Researcher: The target is the head decoration protein from Eubacteriales, possibly just one domain of it: MSLNSSIKHYSDKLIYDSSHEIDAGVFTVTLPTESKAAGTVKRGQIIYFDTTKKEYVLKKGDDGVAAVIAAEDTSYAEDDTEVAVQSYISGTFRESECISDGKLEADDIDTLRIRNIYLK

The starting nanobody, numbered sequentially along its chain, is: EVQLVESGGGLVQAGDSLRLSCTASGRALSLGTVAWFRQAPGKEREFVSVIDWLTDKTDYADSVRGRFSISADSAKNTVYLQMNSLKPEDTAVYYCAVTFKLSPVLLLSREDFDHWGQGTQVTVSS

This is the structural model for those sequences.
């Protein structure tokens, strides 16, 4: 009796499939000014657009609409005020692999869908 | 689905003004980028003006800058193109278009837009 073992690929599973076009761009994300700490924008993080400040941000707040999904881990230093983040502008992604500011709300999912960002 | 209807075209004399309207049904334009393009006979459809309604950014083709202005009315789901100091060179069919895709830069190419109206004719006599 032989025992087969599979080598598992240890990669994130953010991309669900290629049923829709996957495209990306670079977005400048504004970092909080009151807590200047080094950090990382993680692959799969939902990036919001603050409709009052007119900035891409990591926290939805009162005025944020869902915009794009970070495509790569991007680190920033404690004195950075912004960071350039490669982000998906279209595609089909696993909702369970997304990182959001709190629970993804129905309106966030609908807004992403009309932008051709589908969560499954 | 989104449908776009342009109106406000017509025949005017050089120096006159016209205001074009683009009204949408099916989707709020306020989540998208709305543009005006125009096509004169025998020419390719060219960019005229754009508003990214989400970011409030606007832009204009050099040939119309200072004469045309784009604006929006969310209550009416309508985008306007105010065309002042019209010239015979402005004669064309004017099309409104929308996309809900985001881009880090303002979208100016006709290939960026996936929903189009049927157009309204503007004719400027000398």
């Amino acid at each position: 009796m032989s025992l087969n073992s599979s080598i598992k690929h240890y990669s994130d599973k953010l991309i669900y499939d290629s049923s829709h076009e996957i495209d990306a761009g670079v977005f400048t994300v504004t970092l909080p000014t009151e807590s200047k700490a080094a950090g990382t924008v993680k692959r799969g993080q939902i990036i919001y657009f603050d409709t009052t400040k007119k900035e891409y941000v990591l926290k939805k707040g009162d005025d944020g609409v869902a915009a794009v999904i970070a495509a790569e881990d991007t680190s920033y230093a404690e004195d950075d005020t912004e960071v350039a983040v490669q982000s998906y502008i279209s595609g089909t992604f696993r909702e369970s692999e997304c990182i959001s500011d709190g629970k993804l709300e129905a309106d966030d999912i609908d807004t992403l869908r009309i932008r051709n960002i589908y969560l499954k | 689905e989104v449908q776009l209807v342009e109106s406000g075209g017509g025949l005017v004399q050089a120096g006159d003004s016209l205001r074009l309207s683009c009204t949408a049904s099916g989707r709020a334009l306020s989540l998208g980028t709305v543009a005006w393009f125009r096509q004169a006979p025998g020419k390719e459809r060219e960019f005229v003006s754009v508003i990214d309604w989400l970011t409030d950014k606007t832009d204009y083709a050099d040939s119309v800058r200072g004469r045309f202005s784009i604006s929006a009315d969310s209550a009416k789901n309508t985008v306007y193109l105010q065309m002042n100091s019209l010239k015979p060179e402005d004669t064309a069919v004017y099309y409104c278009a929308v996309t809900f895709k985001l881009s880090p830069v303002l979208l100016l190419s006709r290939e960026d837009f996936d929903h189009w109206g049927q157009g309204t004719q503007v004719t400027v006599s000398s």

Modeller: All the structures and binding outcomes here come from calculation, and none from measurement.

Researcher: What does methionine in place of Leu102, in the binder's CDR3, do?

Modeller: It gives a far better predicted binder and becomes the baseline. Leucine lies against the target's Ala67 and Arg115. Methionine keeps those contacts and also reaches Phe27, Tyr56 and Val68. Its longer, unbranched side chain probably adapts better to this largely hydrophobic patch.

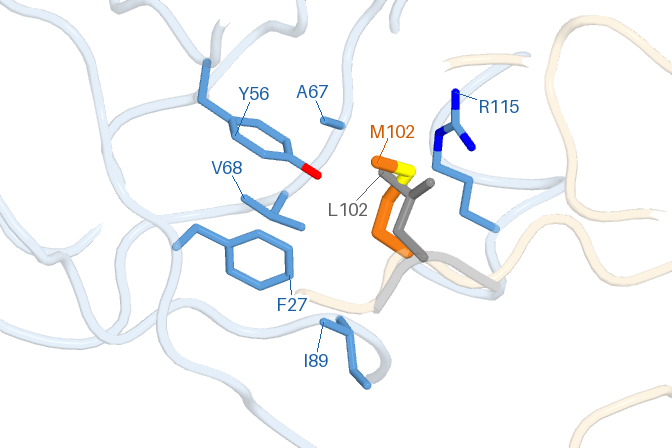
Methionine in place of Leu102 near the target's Phe27, Tyr56, Ala67, Val68 and Arg115, with the old side chain gray, the new one orange and target residues blue. These views use one predicted model apiece and draw its polar contacts as dashes; the text goes by what most predictions agree on, which may be fewer bonds.

Researcher: And tryptophan in place of Phe100, in the same loop?

Modeller: That ranks lower, so the baseline stands. Phenylalanine rests on the target's Ile114 and Arg115 and hydrogen-bonds to Arg115 through the backbone, whereas tryptophan keeps only Ile114. The binder's Arg27 also loses its packing on Ile114, although Met102 gains the target's Ile89. The larger ring may unsettle the fit in this setting.

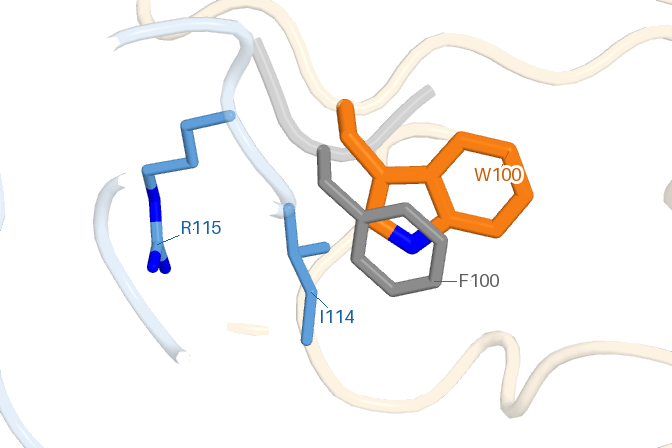
Tryptophan in place of Phe100, beside the target's Ile114 and Arg115.

Researcher: What about isoleucine in place of Leu31 in CDR1, valine in place of Leu54 in CDR2, and glutamate in place of Asp114 in CDR3?

Modeller: The calculation disfavors the combination, and it is dropped. Ile31 retains the backbone hydrogen bond to the target's Arg115 but loses leucine's contacts with Val65 and Ile114. Val54 keeps the target's Phe49 and a backbone bond to Lys54, while Glu114, like the aspartate, only grazes the target's Asn116. The binder's Lys101 also comes off Ile89. Lost packing is a plausible cause, but no one replacement can be blamed.

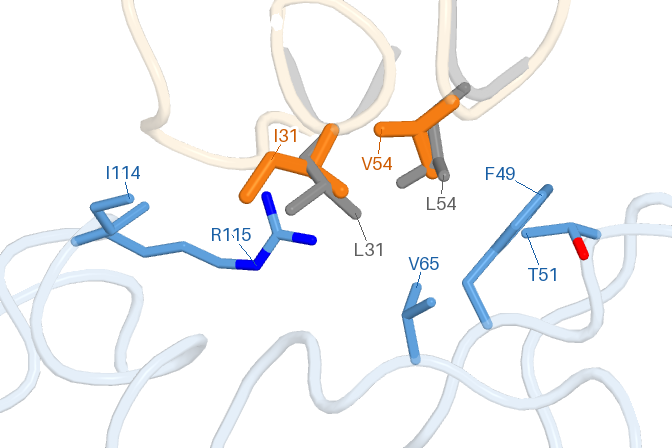
Valine in place of Leu54 and isoleucine in place of Leu31, with the target's Phe49, Val65, Ile114 and Arg115.

Researcher: How does valine in place of Leu54 fare alone?

Modeller: It ranks far lower than the baseline. Valine still touches the target's Phe49, and the binder's Asp56 gains packing on the target's Lys54, but the backbone hydrogen bond from position 54 to that lysine disappears. A shorter side chain, branched next to the backbone, may seat CDR2 less well. The bond survives in the previous design, which might explain its smaller drop.

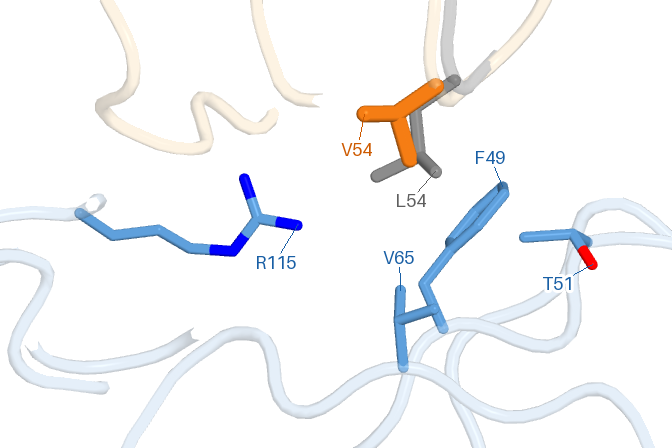
Valine in place of Leu54, near the target's Phe49, Thr51 and Val65.

Researcher: Suppose CDR3 takes tryptophan in place of Phe100, proline in place of Met102 and arginine in place of Leu108.

Modeller: This design ranks higher, and all three replacements enter the baseline. Pro102 sits on the target's Val68, Ile89 and Arg115, giving up Phe27, Tyr56 and Ala67. Trp100 again keeps only Ile114, and position 108 has no lasting contact before or after.

Elsewhere in the binder, Arg27 trades packing on Ile114 for a hydrogen bond to its backbone, Leu31 gains the target's Thr111, and Asp56 settles against the target's Lys54, though Leu54 loses its backbone bond there. Proline may stiffen the loop in a useful shape, but the credit belongs to the set, especially as tryptophan alone is disfavored.

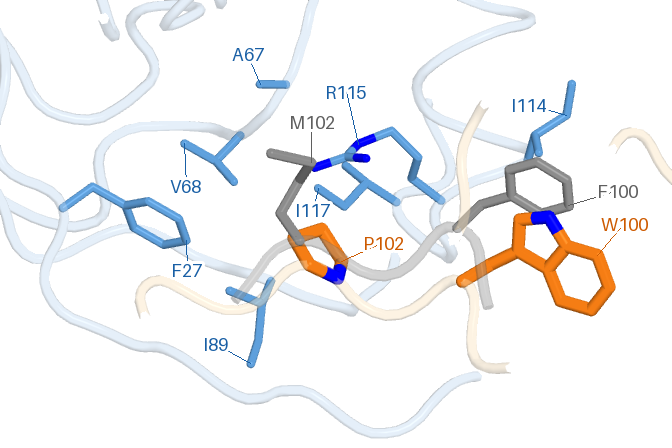
Proline in place of Met102 and tryptophan in place of Phe100, with the target's Val68, Ile89, Ile114 and Arg115.

Researcher: What happens with isoleucine in place of Thr55 in CDR2 and threonine in place of Ser103 in CDR3?

Modeller: The pair is predicted to be strongly deleterious and is discarded. In the baseline, Thr55 leans on the target's Phe49, and Ser103 brushes Phe27 and Tyr56. Both replacements add bulk, which might crowd these spots, but the variant has no reliable modelled placement from which to read contacts.

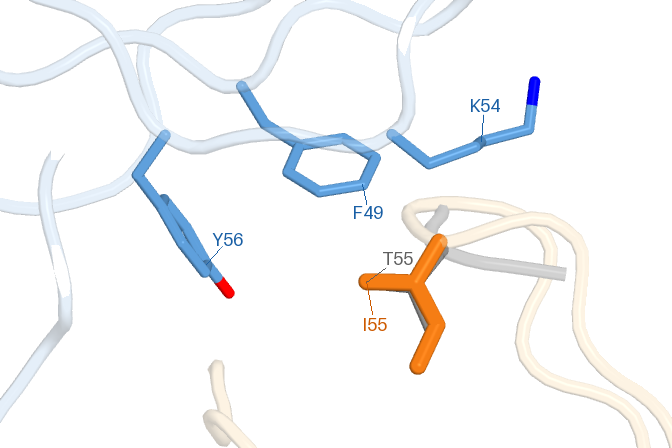
Isoleucine in place of Thr55, near the target's Phe49, Lys54 and Tyr56.

Researcher: And valine in place of Leu31, isoleucine in place of Leu54 and phenylalanine in place of Pro102?

Modeller: That is a much poorer predicted binder, so nothing carries forward. The original residues anchor each loop on the target: Leu31 on Thr111 and Ile114, Leu54 on Phe49 and Val65, and Pro102 on Val68, Ile89 and Arg115. The new arrangement is too uncertain to interpret. All the replacements are hydrophobic, which suggests that shape matters too.

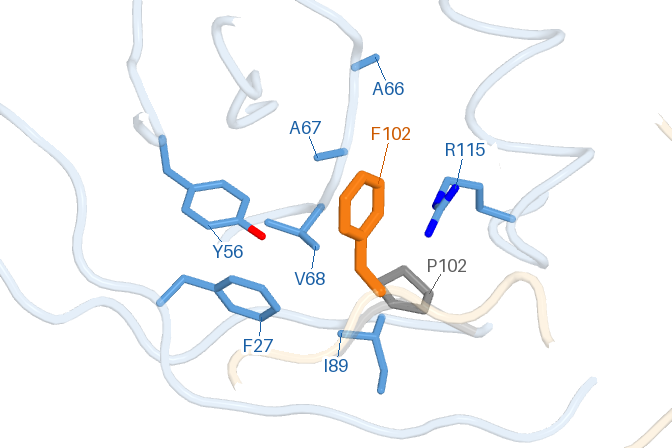
Phenylalanine in place of Pro102, among the target's Phe27, Val68, Ile89 and Arg115.

Researcher: What of proline in place of Asp56 in CDR2, with glycine in place of Trp100?

Modeller: The calculation strongly disfavors them, and the baseline stays. Proline cannot make aspartate's salt bridge with the target's Lys54, and glycine has no side chain to cover Ile114. Either loss could matter, but without a dependable predicted complex this is only chemical inference.

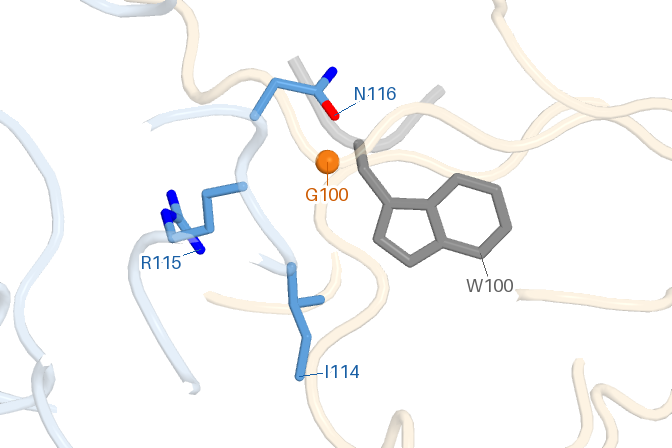
Glycine in place of Trp100, near the target's Ile114, Arg115 and Asn116.

Researcher: How about alanine in place of Gly32 in CDR1, with tyrosine in place of both Trp100 and Phe113 in CDR3?

Modeller: Together they are predicted to be about neutral and are not adopted. Tyr100 covers the target's Ile114 as tryptophan does, so another aromatic ring seems able to supply that contact. Positions 32 and 113 make no steady contact in either design. The binder's Leu31 gains packing on Arg115, with no net benefit.

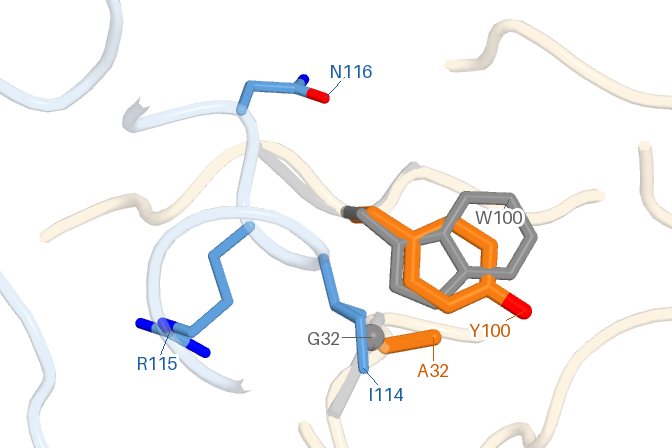
Tyrosine in place of Trp100 and alanine in place of Gly32, with the target's Ile114, Arg115 and Asn116.

Researcher: And tyrosine in place of Trp100 with arginine in place of Lys57, in CDR2?

Modeller: This pairing ranks lower and is set aside. Tyrosine again lies on the target's Ile114, and neither lysine nor arginine at 57 engages the target consistently. The contacts do not explain the drop.

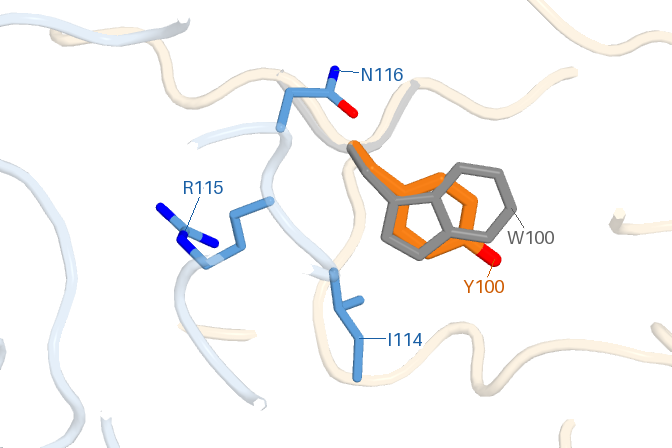
Tyrosine in place of Trp100, beside the target's Ile114, Arg115 and Asn116.

Researcher: What comes of aspartate in place of Leu31, valine in place of Thr55 and glutamate in place of Pro102?

Modeller: A far poorer predicted binder, leaving the baseline unchanged. Its position on the target is unresolved. Leu31 and Pro102 are both near the target's Arg115, so acids might look attractive, but they also lie against nonpolar side chains, Ile114 for the leucine and Val68 and Ile89 for the proline. Burying charge there is probably costly. The effect of valine, where threonine meets Phe49, cannot be separated out.

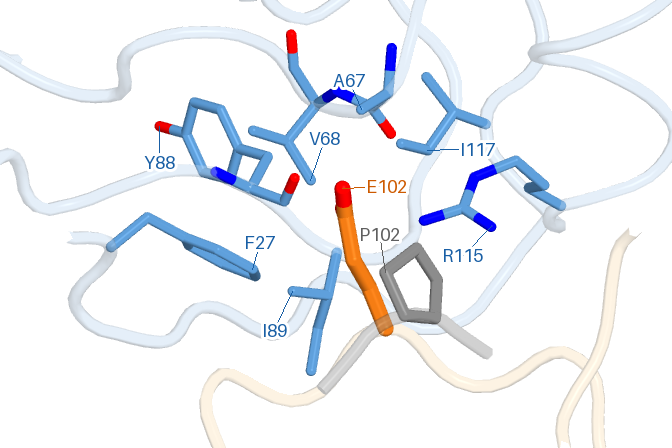
Glutamate in place of Pro102, overlaid on the baseline pose near the target's Val68, Ile89 and Arg115.

Researcher: What about isoleucine in place of Leu54, with arginine in place of both Trp100 and Pro104 in CDR3?

Modeller: The design ranks far lower and is not kept. No trustworthy binding mode emerges. The arginines put long, charged side chains where Trp100 meets the target's Ile114 and Pro104 meets Val26 and Phe27, a likely mismatch. Isoleucine also moves the branch point of the side chain facing Phe49 and Val65.

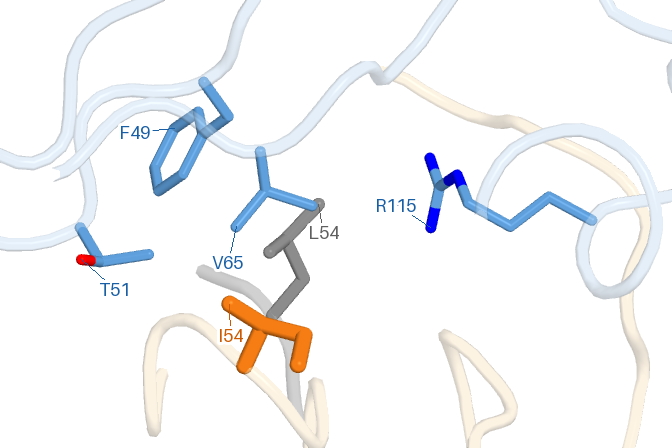
Isoleucine in place of Leu54, overlaid on the baseline pose near the target's Phe49, Thr51 and Val65.

Researcher: What does glutamine in place of Leu31 do by itself?

Modeller: It is predicted to be strongly deleterious, so leucine stays. The backbone hydrogen bond to the target's Arg115 survives, but the packing on Thr111 and Ile114 is lost. This single replacement suggests that the backbone bond is not enough, and that the site wants a nonpolar side chain.

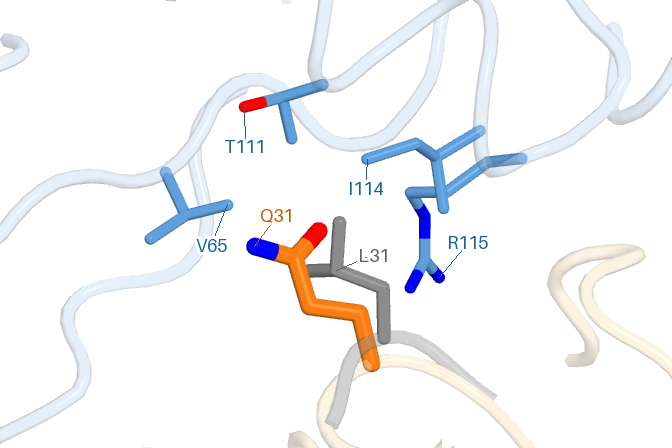
Glutamine in place of Leu31, with the target's Val65, Thr111, Ile114 and Arg115.

Researcher: And isoleucine in place of Leu31, with alanine in place of Ser103?

Modeller: The calculation disfavors that against the baseline, which holds. Here isoleucine keeps the target's Thr111 and Ile114 and the backbone bond, and adds packing on Arg115. Ala103 skims Phe27 and Tyr56 just as serine does. These contacts offer no clear reason for the decline, and either replacement could be responsible.

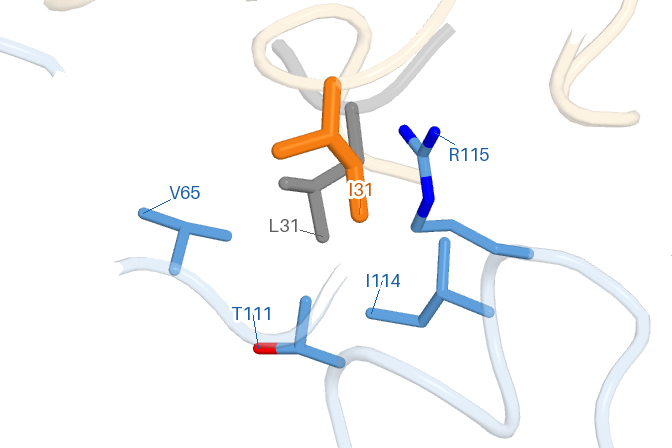
Isoleucine in place of Leu31, with the target's Val65, Thr111, Ile114 and Arg115.

Researcher: How do isoleucine in place of Ala28 and alanine in place of Gly32, both in CDR1, turn out?

Modeller: They are predicted to be beneficial and join the baseline. Neither position holds a contact with the target before or after, but the binder's nearby Leu31 gains packing on Arg115. They may act indirectly by shaping the loop, since alanine restricts the backbone more than glycine. However, that same contact appears in the neutral design containing Ala32, so it cannot be the whole explanation.

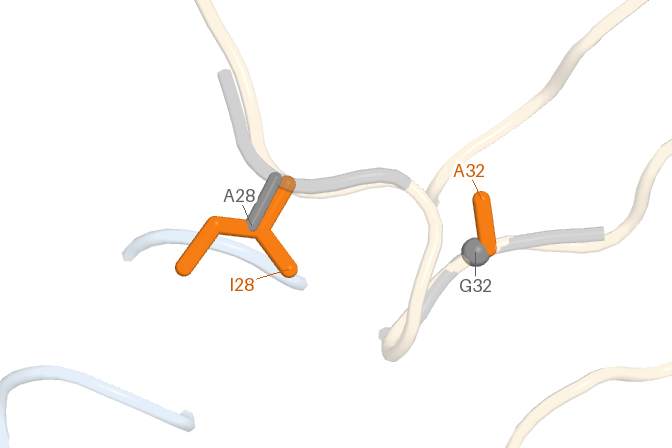
Isoleucine in place of Ala28 and alanine in place of Gly32, with no target residue close enough to be drawn.

Researcher: And tyrosine in place of Asp56?

Modeller: It ranks lower, and aspartate is retained. Aspartate lies against the target's Lys54 and forms a salt bridge with it, while uncharged tyrosine hardly reaches that lysine. Losing the charge pair is the likely cost.

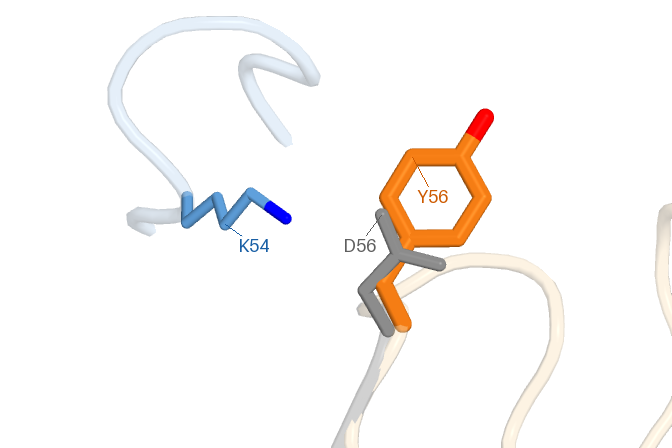
Tyrosine in place of Asp56, beside the target's Lys54.

Researcher: Which design is best overall?

Modeller: The one carrying Ile28, Ala32, Trp100, Pro102 and Arg108. It is a far better predicted binder than the start, with a confidently modelled interface: EVQLVESGGGLVQAGDSLRLSCTASGRILSLATVAWFRQAPGKEREFVSVIDWLTDKTDYADSVRGRFSISADSAKNTVYLQMNSLKPEDTAVYYCAVTWKPSPVLLRSREDFDHWGQGTQVTVSS

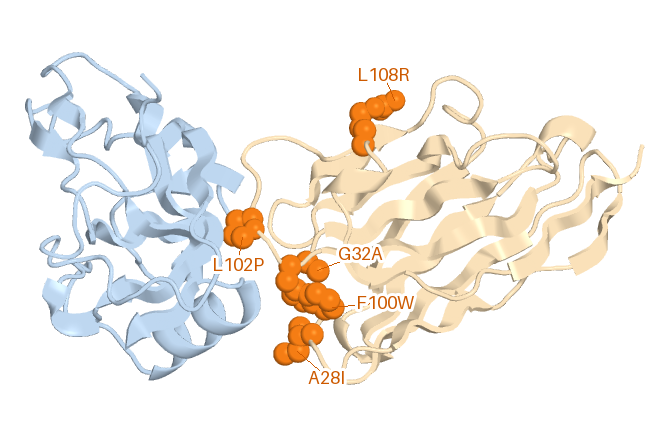
The final complex, with the target pale blue, the binder pale orange and side chains that differ from the start as orange spheres.

Researcher: So what does this target want from a binder?

Modeller: The predictions favor well-fitted nonpolar side chains from all three loops. In CDR1, that means leucine at 31 against the target's Thr111, Ile114 and Arg115. In CDR2, it means leucine at 54 on Phe49 and Val65, with Thr55 also on Phe49. In CDR3, they favor an aromatic ring at 100 over Ile114, and either methionine at 102 or, alongside Trp100 and Arg108, proline against Val68, Ile89 and Arg115. Pro104 covers Val26 and Phe27.

Polar contacts complete the modelled interface. An acid at binder position 56 is favored for pairing with the target's Lys54. The binder's Arg27 hydrogen-bonds to Asn116 and the Ile114 backbone, and its Lys101 forms salt bridges with Glu21 and Asp23, though neither binder residue is varied here.

The calculation most clearly disfavors glutamine at 31, valine at 54 and tyrosine at 56. Charges at 31, 100, 102 or 104, glycine at 100, and bulkier residues at 55 or 103 also look worth avoiding, though that evidence comes only from combined replacements.